Side-chain swaps in an antibody Fv against FlgN

The target is the flagella synthesis protein FlgN from Enterobacteriaceae: MTRLSEILDQMTAVLNDLKTVMDAEQQQLSVGQINGSQLQRITEEKSSLLATLDYLEQQRRLEQKRAAQRKR

The starting Fv, numbered sequentially along each chain, is: VH: EVQLQQSGPELVKPGASVKISCKTSGYTSDDSNMYWVKQSLGKSLEWIGGNSPLLDRTTYKQFFKGKATLTVDKSSSTAYMELRSLTSEDSAVYYCARDDVDSGIPMAFWGQGTSVTVSS VL: DIVMTQSQKFMSTSVGDRVSVTCKSSQNVLNNLAWYQQKPGQSPKALIYSASNRASGVPDHFTGSGSGTDFTLTISNVQSADLAEYFCQQSLYIPSTFGGGTKLEIK

Here is the predicted structure of the unmutated complex.
Amino acid sequence: MTRLSEILDQMTAVLNDLKTVMDAEQQQLSVGQINGSQLQRITEEKSSLLATLDYLEQQRRLEQKRAAQRKR
Amino acid sequence: EVQLQQSGPELVKPGASVKISCKTSGYTSDDSNMYWVKQSLGKSLEWIGGNSPLLDRTTYKQFFKGKATLTVDKSSSTAYMELRSLTSEDSAVYYCARDDVDSGIPMAFWGQGTSVTVSS
Amino acid sequence: DIVMTQSQKFMSTSVGDRVSVTCKSSQNVLNNLAWYQQKPGQSPKALIYSASNRASGVPDHFTGSGSGTDFTLTISNVQSADLAEYFCQQSLYIPSTFGGGTKLEIK
């Protein structure tokens, strides 16, 4: 019952993190002198958050299948 | 009883490849996720990646993309990890681990480990 | 990557004592925290998942607590069989990451 809602809450938390990282990225690209090491860290964090969201979607699909099996 | 049986120790030369197997027995559903973990001497456990057989998806830690290839053969209930272009830094014990879907416990079952030694 | 810090690398204790192993994450991982026991020469064994739930067959003298960034594994009434290394793991963010380990020695 609540496992799916937990996964959705986790996805929401990670989406909020991603928004923060994307705002930071936009700010870095808008300055006249780009800090390359900072931009690399931001890019790596963005990639990691996208991988995390993909993994959470996998967990959501698995939990939907398991919930359907329990109802049989 | 669920058991994960890994293939035996490997002693290999630098530049070679190895393929480690992990067979699940005692389980009636083979849809649970499989993970691979590296443990070097004097270091902690390092998550390599995992397979989702249900979704036909593989997830890697970025560092291991290009080093490791994770596959699953559903018909034999066997997962594989291939490590390529081996160096001394790849010498470690490698574990497979698997979720228990019935209890909901993540990484509940672990293989016995496969020692890989890359001779200098 | 999320850094999981176990600040105590070694702990020494006696049978019957109570010990606490700490783990801190570099950012909020909600309750997505697991603990593993690795006895000498063995594979890791799941102890705790979701911060506070015991895995199957784990004695009730192991207790997990905490959430967010600060987590604790408490071993009450320590037994000689509890000689092991203990690792925390976060699994909210990819890649999943482990702490550096805490070796518990029994006098």

Every structure and every verdict on binding here comes from computation, not measurement.

The first design pairs heavy-chain L54I with light-chain I94L. At the start, heavy-chain L54 in CDR-H2 rests against target L62 and K65. Light-chain I94 in CDR-L3 lies against target A51, T52 and Y55, and its backbone hydrogen bonds to target S48 and T52. In the L54I/I94L variant, predicted recognition of the target is poorer, so the starting Fv remains the working design. Heavy-chain I54 trades target K65 for R61, light-chain L94 loses target A51, and heavy-chain Y35 moves its hydrogen bond from target Y55 to Q59. Both swaps only move a branch point, which suggests that shape matters at one or both sites.

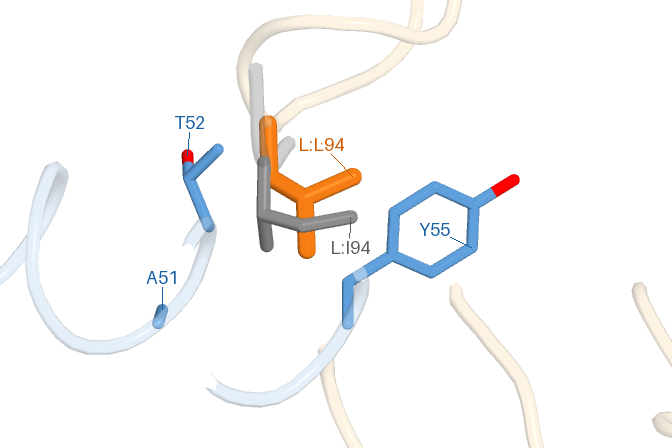
Light-chain I94L beside target A51, T52 and Y55, with the old side chain gray, the new one orange and target residues blue. The close-ups each come from a single predicted structure, whose polar contacts are dashed; a bond that most other predictions lack is treated as absent in the text.

The next swap is light-chain Y93Q. This CDR-L3 tyrosine sits against target V14 and L49 and hydrogen bonds to target D17. The short version for Y93Q: much worse predicted binding, and the tyrosine stays. The glutamine variant cannot be placed reliably on the target, so its contacts are unknown. A plausible reading is that glutamine can offer a hydrogen bond but cannot replace a broad ring over two hydrophobic side chains.

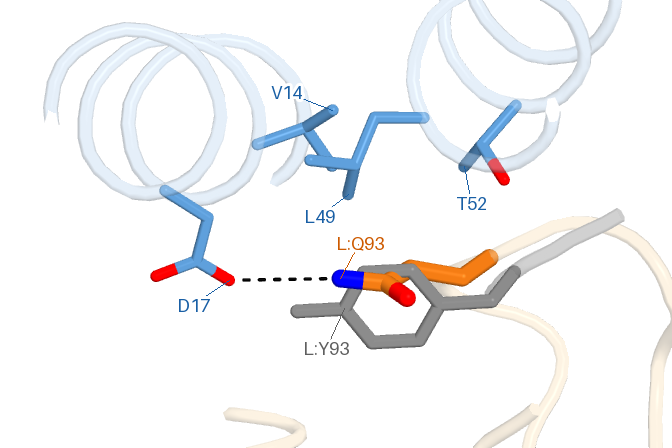
Light-chain Y93Q with target V14, D17, L49 and T52.

Heavy-chain S32A/G104R changes a serine in CDR-H1 and a glycine in CDR-H3, neither in steady contact with the target. The predicted effect on binding, judged against the working design, is an improvement, and both swaps carry forward. Heavy-chain A32 still has no lasting contact, while R104 reaches target R3 and forms a salt bridge with target E63, though it also comes near the like charge of target R70. The arginine's reach may explain the gain, but an indirect contribution from the alanine cannot be excluded.

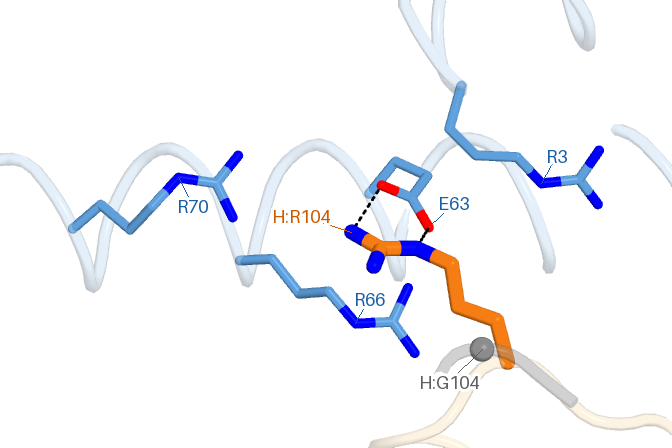
Heavy-chain G104R with target R3, E63, R66 and R70.

Heavy-chain L55Y replaces a CDR-H2 leucine that leans on target Q58 and R61. In this variant, modelled recognition of the target is poorer, and the swap is dropped. The tyrosine touches the same residues. Elsewhere, the backbone of heavy-chain D102 gains a hydrogen bond to target R66, and light-chain N32 loses its bond to target Q10. The larger ring finds no new partner and may disturb how the Fv sits.

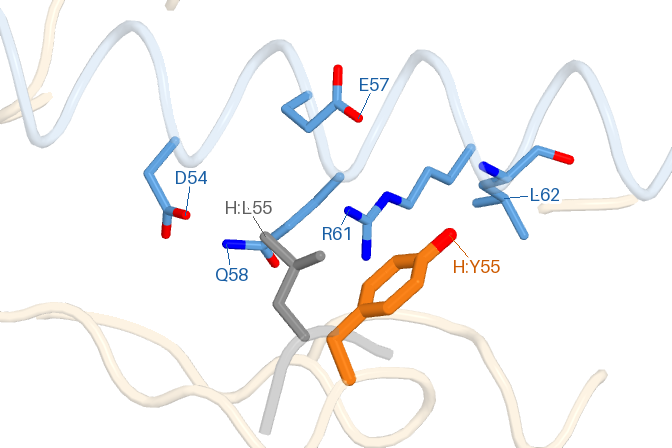
Heavy-chain L55Y with target D54, E57, Q58, R61 and L62.

Heavy-chain S52T adds a methyl group to a CDR-H2 serine that only grazes target Q58. In short, binding is predicted to be better, and S52T joins the working design. The threonine brushes target L62 as well as Q58. It may fill a little space while keeping a hydroxyl available, although such faint contacts do not fully explain the gain.

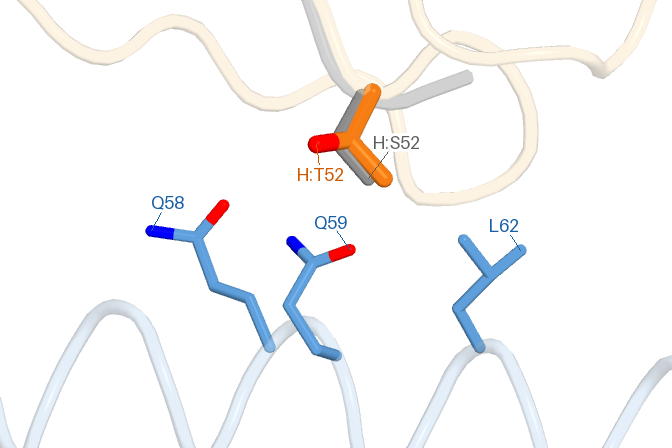
Heavy-chain S52T with target Q58, Q59 and L62, the old binder overlaid on the new pose.

Heavy-chain L55Y/S103E alters the leucine lying against target Q58 and R61, along with a CDR-H3 serine that has no stable partner on the target. Judged against the working design, the computed effect is a reduction in binding, and neither swap is kept. Heavy-chain Y55 now meets target R61 and L62 and hydrogen bonds to the R61 backbone, but it leaves Q58. Heavy-chain E103 finds no steady contact, and heavy-chain N33 gains a hydrogen bond to target Y55. The added bonds apparently do not offset the cost of the ring, the new charge or both.

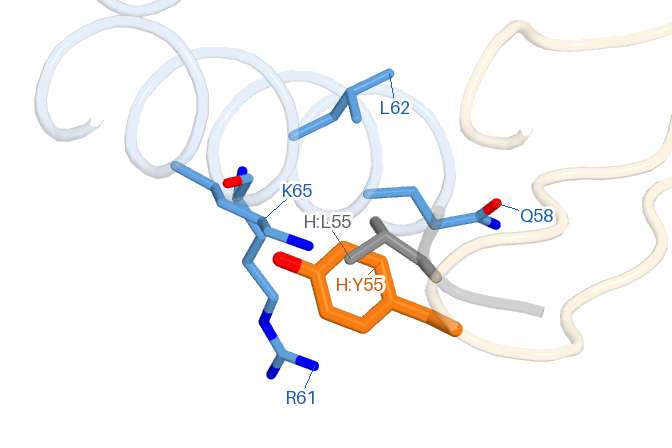
Heavy-chain L55Y with target Q58, R61, L62 and K65.

Another design combines heavy-chain L55Y with light-chain A55V. The leucine contacts target Q58 and R61, whereas the alanine, in CDR-L2, makes no sustained contact. Predicted recognition of the target is poorer in this variant, so the working design stands. The tyrosine keeps both neighbors and hydrogen bonds to target R61, and the valine stays unengaged. Heavy-chain D31 gains a salt bridge to target K65, but heavy-chain L54 comes off K65 and heavy-chain R57 comes off target Q58. The ring may be loosening the fit of the loop around it.

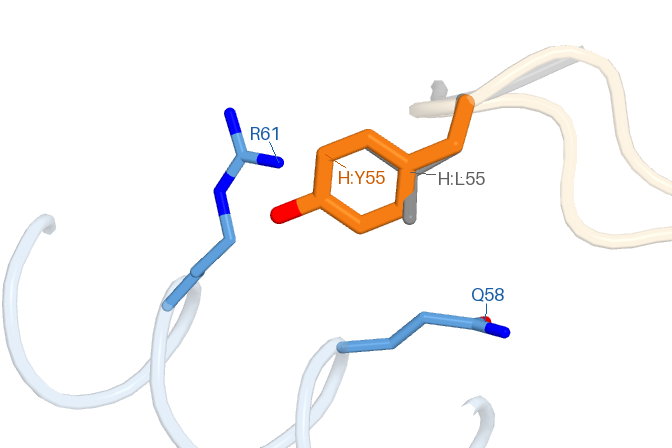
Heavy-chain L55Y with target Q58 and R61, the old binder overlaid on the new pose.

Heavy-chain D31Y/R57L replaces two charged residues. D31 in CDR-H1 only skims target R66 and Q69. R57 in CDR-H2 forms a salt bridge with target D54 and lies against target Q58, close to the positive charge of target R61. The short version for D31Y/R57L: better expected binding, and both swaps enter the working design. Heavy-chain Y31 spreads across target L62, K65, R66 and Q69 and hydrogen bonds to Q69. Heavy-chain L57 keeps the Q58 contact, heavy-chain T52 gains a hydrogen bond to target Q59, and heavy-chain R104 is no longer near target R70. The long carbon stems of lysine and arginine probably make a good bed for the ring, while leucine may help by removing repulsion from R61. This design alone cannot divide the credit.

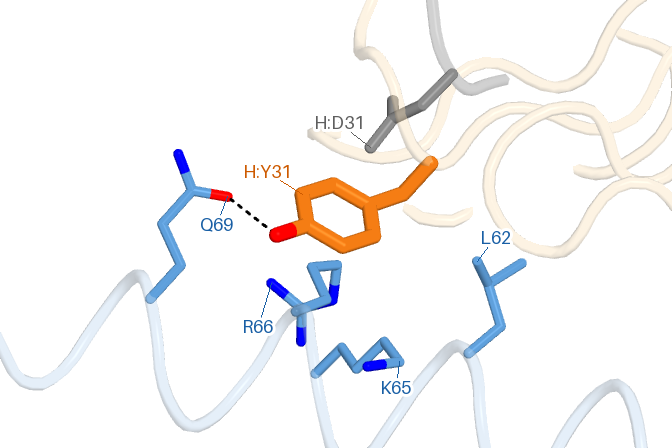
Heavy-chain D31Y with target L62, K65, R66 and Q69.

Heavy-chain L57R restores the arginine in place of the leucine resting on target Q58. Its predicted effect, relative to the working design, is a reduction in binding, so the leucine is retained. The salt bridge to target D54 returns, but the pose shifts. Heavy-chain Y31, N33 and T52 pick up contacts with target Q58, while Y31 loses target R66 and the other two lose their hydrogen bonds to target Q59. Leucine therefore contributes in its own right, probably by allowing a pose that suits its neighbors.

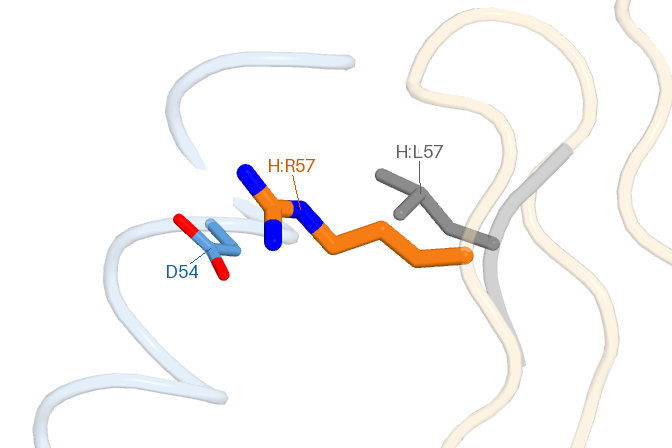
Heavy-chain L57R with target D54, the old binder overlaid on the new pose.

Heavy-chain L55Y is next made alone in the current working design, where the leucine nestles among target Q58, R61, L62 and K65. In this variant, computed recognition of the target is far poorer, and the leucine stays. The tyrosine hydrogen bonds to the backbone of target R61 and touches R61 and L62, but gives up Q58 and K65. Heavy-chain T52 also loses target L62. The penalty may be larger now because the leucine has a snugger fit to lose.

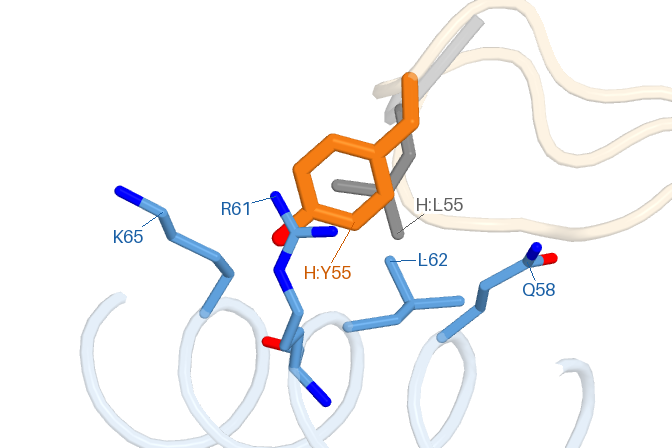
Heavy-chain L55Y among target Q58, R61, L62 and K65.

Heavy-chain R104D reverses the charge of a residue whose only steady contact at this stage is target R3. The short version for R104D: likely no change in predicted binding, and the working design keeps arginine. The aspartate exchanges that contact for a salt bridge with target R66. With both acidic and basic target residues within reach, this position seems able to accommodate either charge.

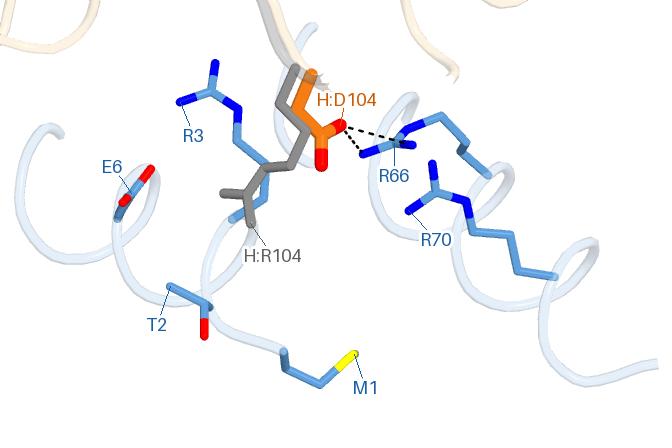
Heavy-chain R104D with target R3, E6, R66 and R70.

Heavy-chain L55Y/L57R replaces two CDR-H2 leucines, the first touching target Q58, R61, L62 and K65 and the second touching Q58. The modelled effect on binding, judged against the working design, is a large reduction, and the pair is discarded. Heavy-chain Y55 lies against target E57, Q58 and R61, away from L62 and K65, and heavy-chain R57 pairs with target D54. Some contacts form elsewhere, but heavy-chain Y31 loses target R66, and the hydrogen bonds from heavy-chain N33 and T52 to target Q59 disappear. The same losses occur with L57R alone, which suggests that the salt bridge is a poor trade for them.

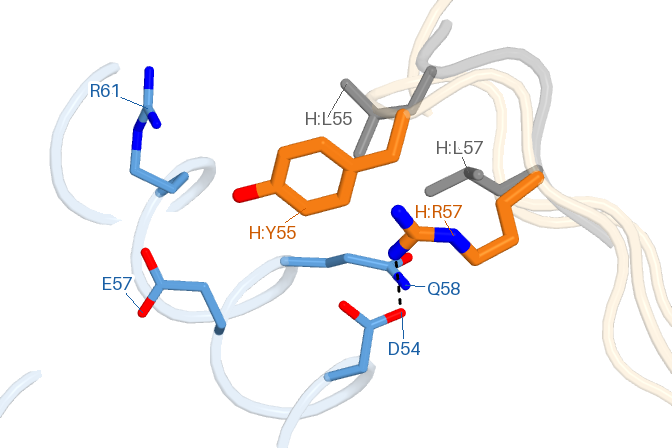
Heavy-chain L55Y/L57R with target D54, E57, Q58 and R61, the old binder overlaid on the new pose.

Light-chain A55V, on its own, enlarges the CDR-L2 alanine that has no regular contact with the target. In the A55V variant, predicted recognition is intact, about level with the working design, and the swap is not adopted. The valine does not engage the target either. This points to heavy-chain L55Y as the likelier cause of the earlier loss when the two are combined.

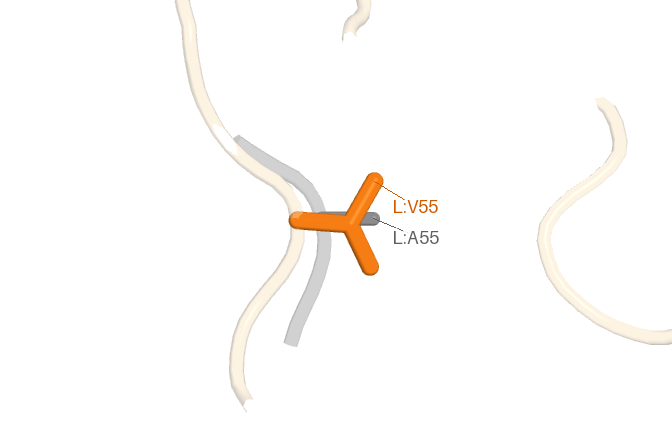
Light-chain A55V, with no target residue near enough to draw.

Heavy-chain L55Y/R104D changes the leucine set among target Q58, R61, L62 and K65 and the arginine beside target R3. In short, binding is expected to be about the same, and the working design is unchanged. The tyrosine again touches target R61 and L62 and bonds to the R61 backbone. Heavy-chain D104 contacts target R3 and forms a salt bridge with target R70, despite the nearby like charge of target E63. Target R66 gains a salt bridge from heavy-chain D99 and a hydrogen bond from the heavy-chain Y31 backbone, while heavy-chain T52 leaves target L62 and light-chain N32 leaves target Q10. R104D, neutral alone, thus offsets a swap that is very costly alone, possibly through the new charge pairs.

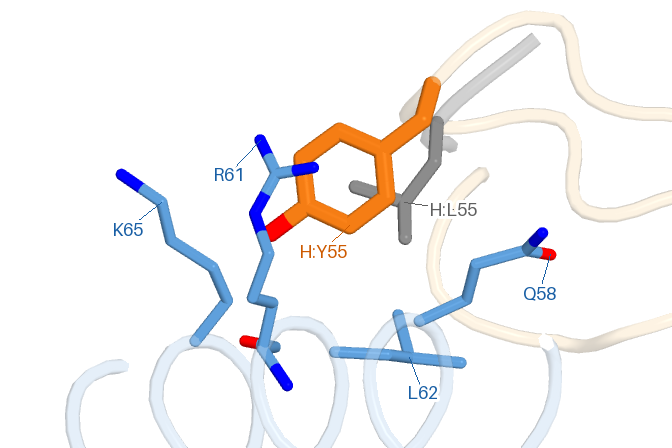
Heavy-chain L55Y beside target Q58, R61, L62 and K65.

Heavy-chain M107F puts a ring in place of a CDR-H3 methionine with no persistent target contact. Judged against the working design, its predicted effect on binding is neutral, and methionine stays. The phenylalanine also makes no steady contact, although the backbone of light-chain I94 regains a hydrogen bond to target S48. The position appears to accept either hydrophobic side chain.

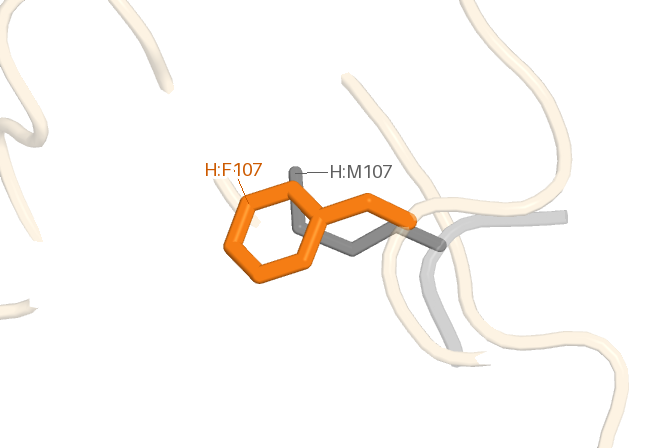
Heavy-chain M107F, with no target residue near enough to draw.

The best design overall carries heavy-chain D31Y/S32A/S52T/R57L/G104R and the original light chain. Its interface is modelled with confidence, and it is predicted to bind far better than the starting Fv. Its sequence is: VH: EVQLQQSGPELVKPGASVKISCKTSGYTSDYANMYWVKQSLGKSLEWIGGNTPLLDLTTYKQFFKGKATLTVDKSSSTAYMELRSLTSEDSAVYYCARDDVDSRIPMAFWGQGTSVTVSS VL: DIVMTQSQKFMSTSVGDRVSVTCKSSQNVLNNLAWYQQKPGQSPKALIYSASNRASGVPDHFTGSGSGTDFTLTISNVQSADLAEYFCQQSLYIPSTFGGGTKLEIK

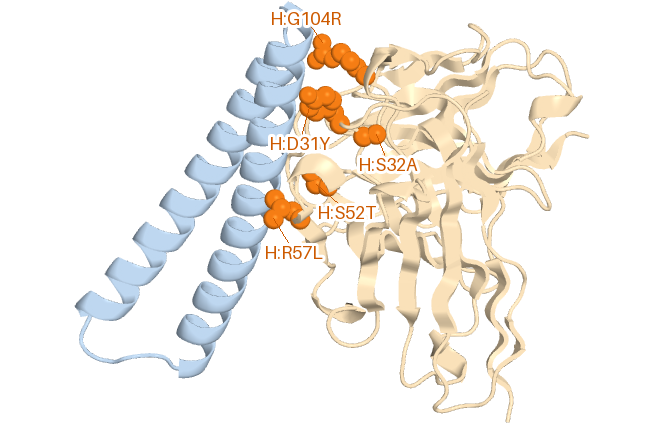
The whole final complex, with the target pale blue, the binder pale orange and side chains that differ from the start as orange spheres.

Against FlgN, the predictions favor close-fitting, uncharged side chains along the helical stretch from target Q58 to Q69. On the heavy chain, that means leucines at 55 and 57 and a threonine at 52, which joins N33 in hydrogen bonding to target Q59. Heavy-chain Y31 and L54 cover target L62 and K65, though neither is tested alone. On the light chain, the predictions favor tyrosine at 93, which covers target V14 and L49 and bonds to target D17. Around it, light-chain L30, N32 and L92 gather at target Q10, and light-chain I94 lies on target T52 and Y55. Heavy-chain 104 accepts arginine or aspartate, and the larger residues tried at heavy-chain 107 and light-chain 55 bring no predicted gain.

The predictions disfavor glutamine at light-chain 93, the paired leucine and isoleucine exchange at heavy-chain 54 and light-chain 94, and arginine at heavy-chain 57. They also disfavor tyrosine at heavy-chain 55, which breaks even only alongside heavy-chain R104D. In CDR-H2, an added salt bridge or hydrogen bond generally does not repay the fit that is lost in making it.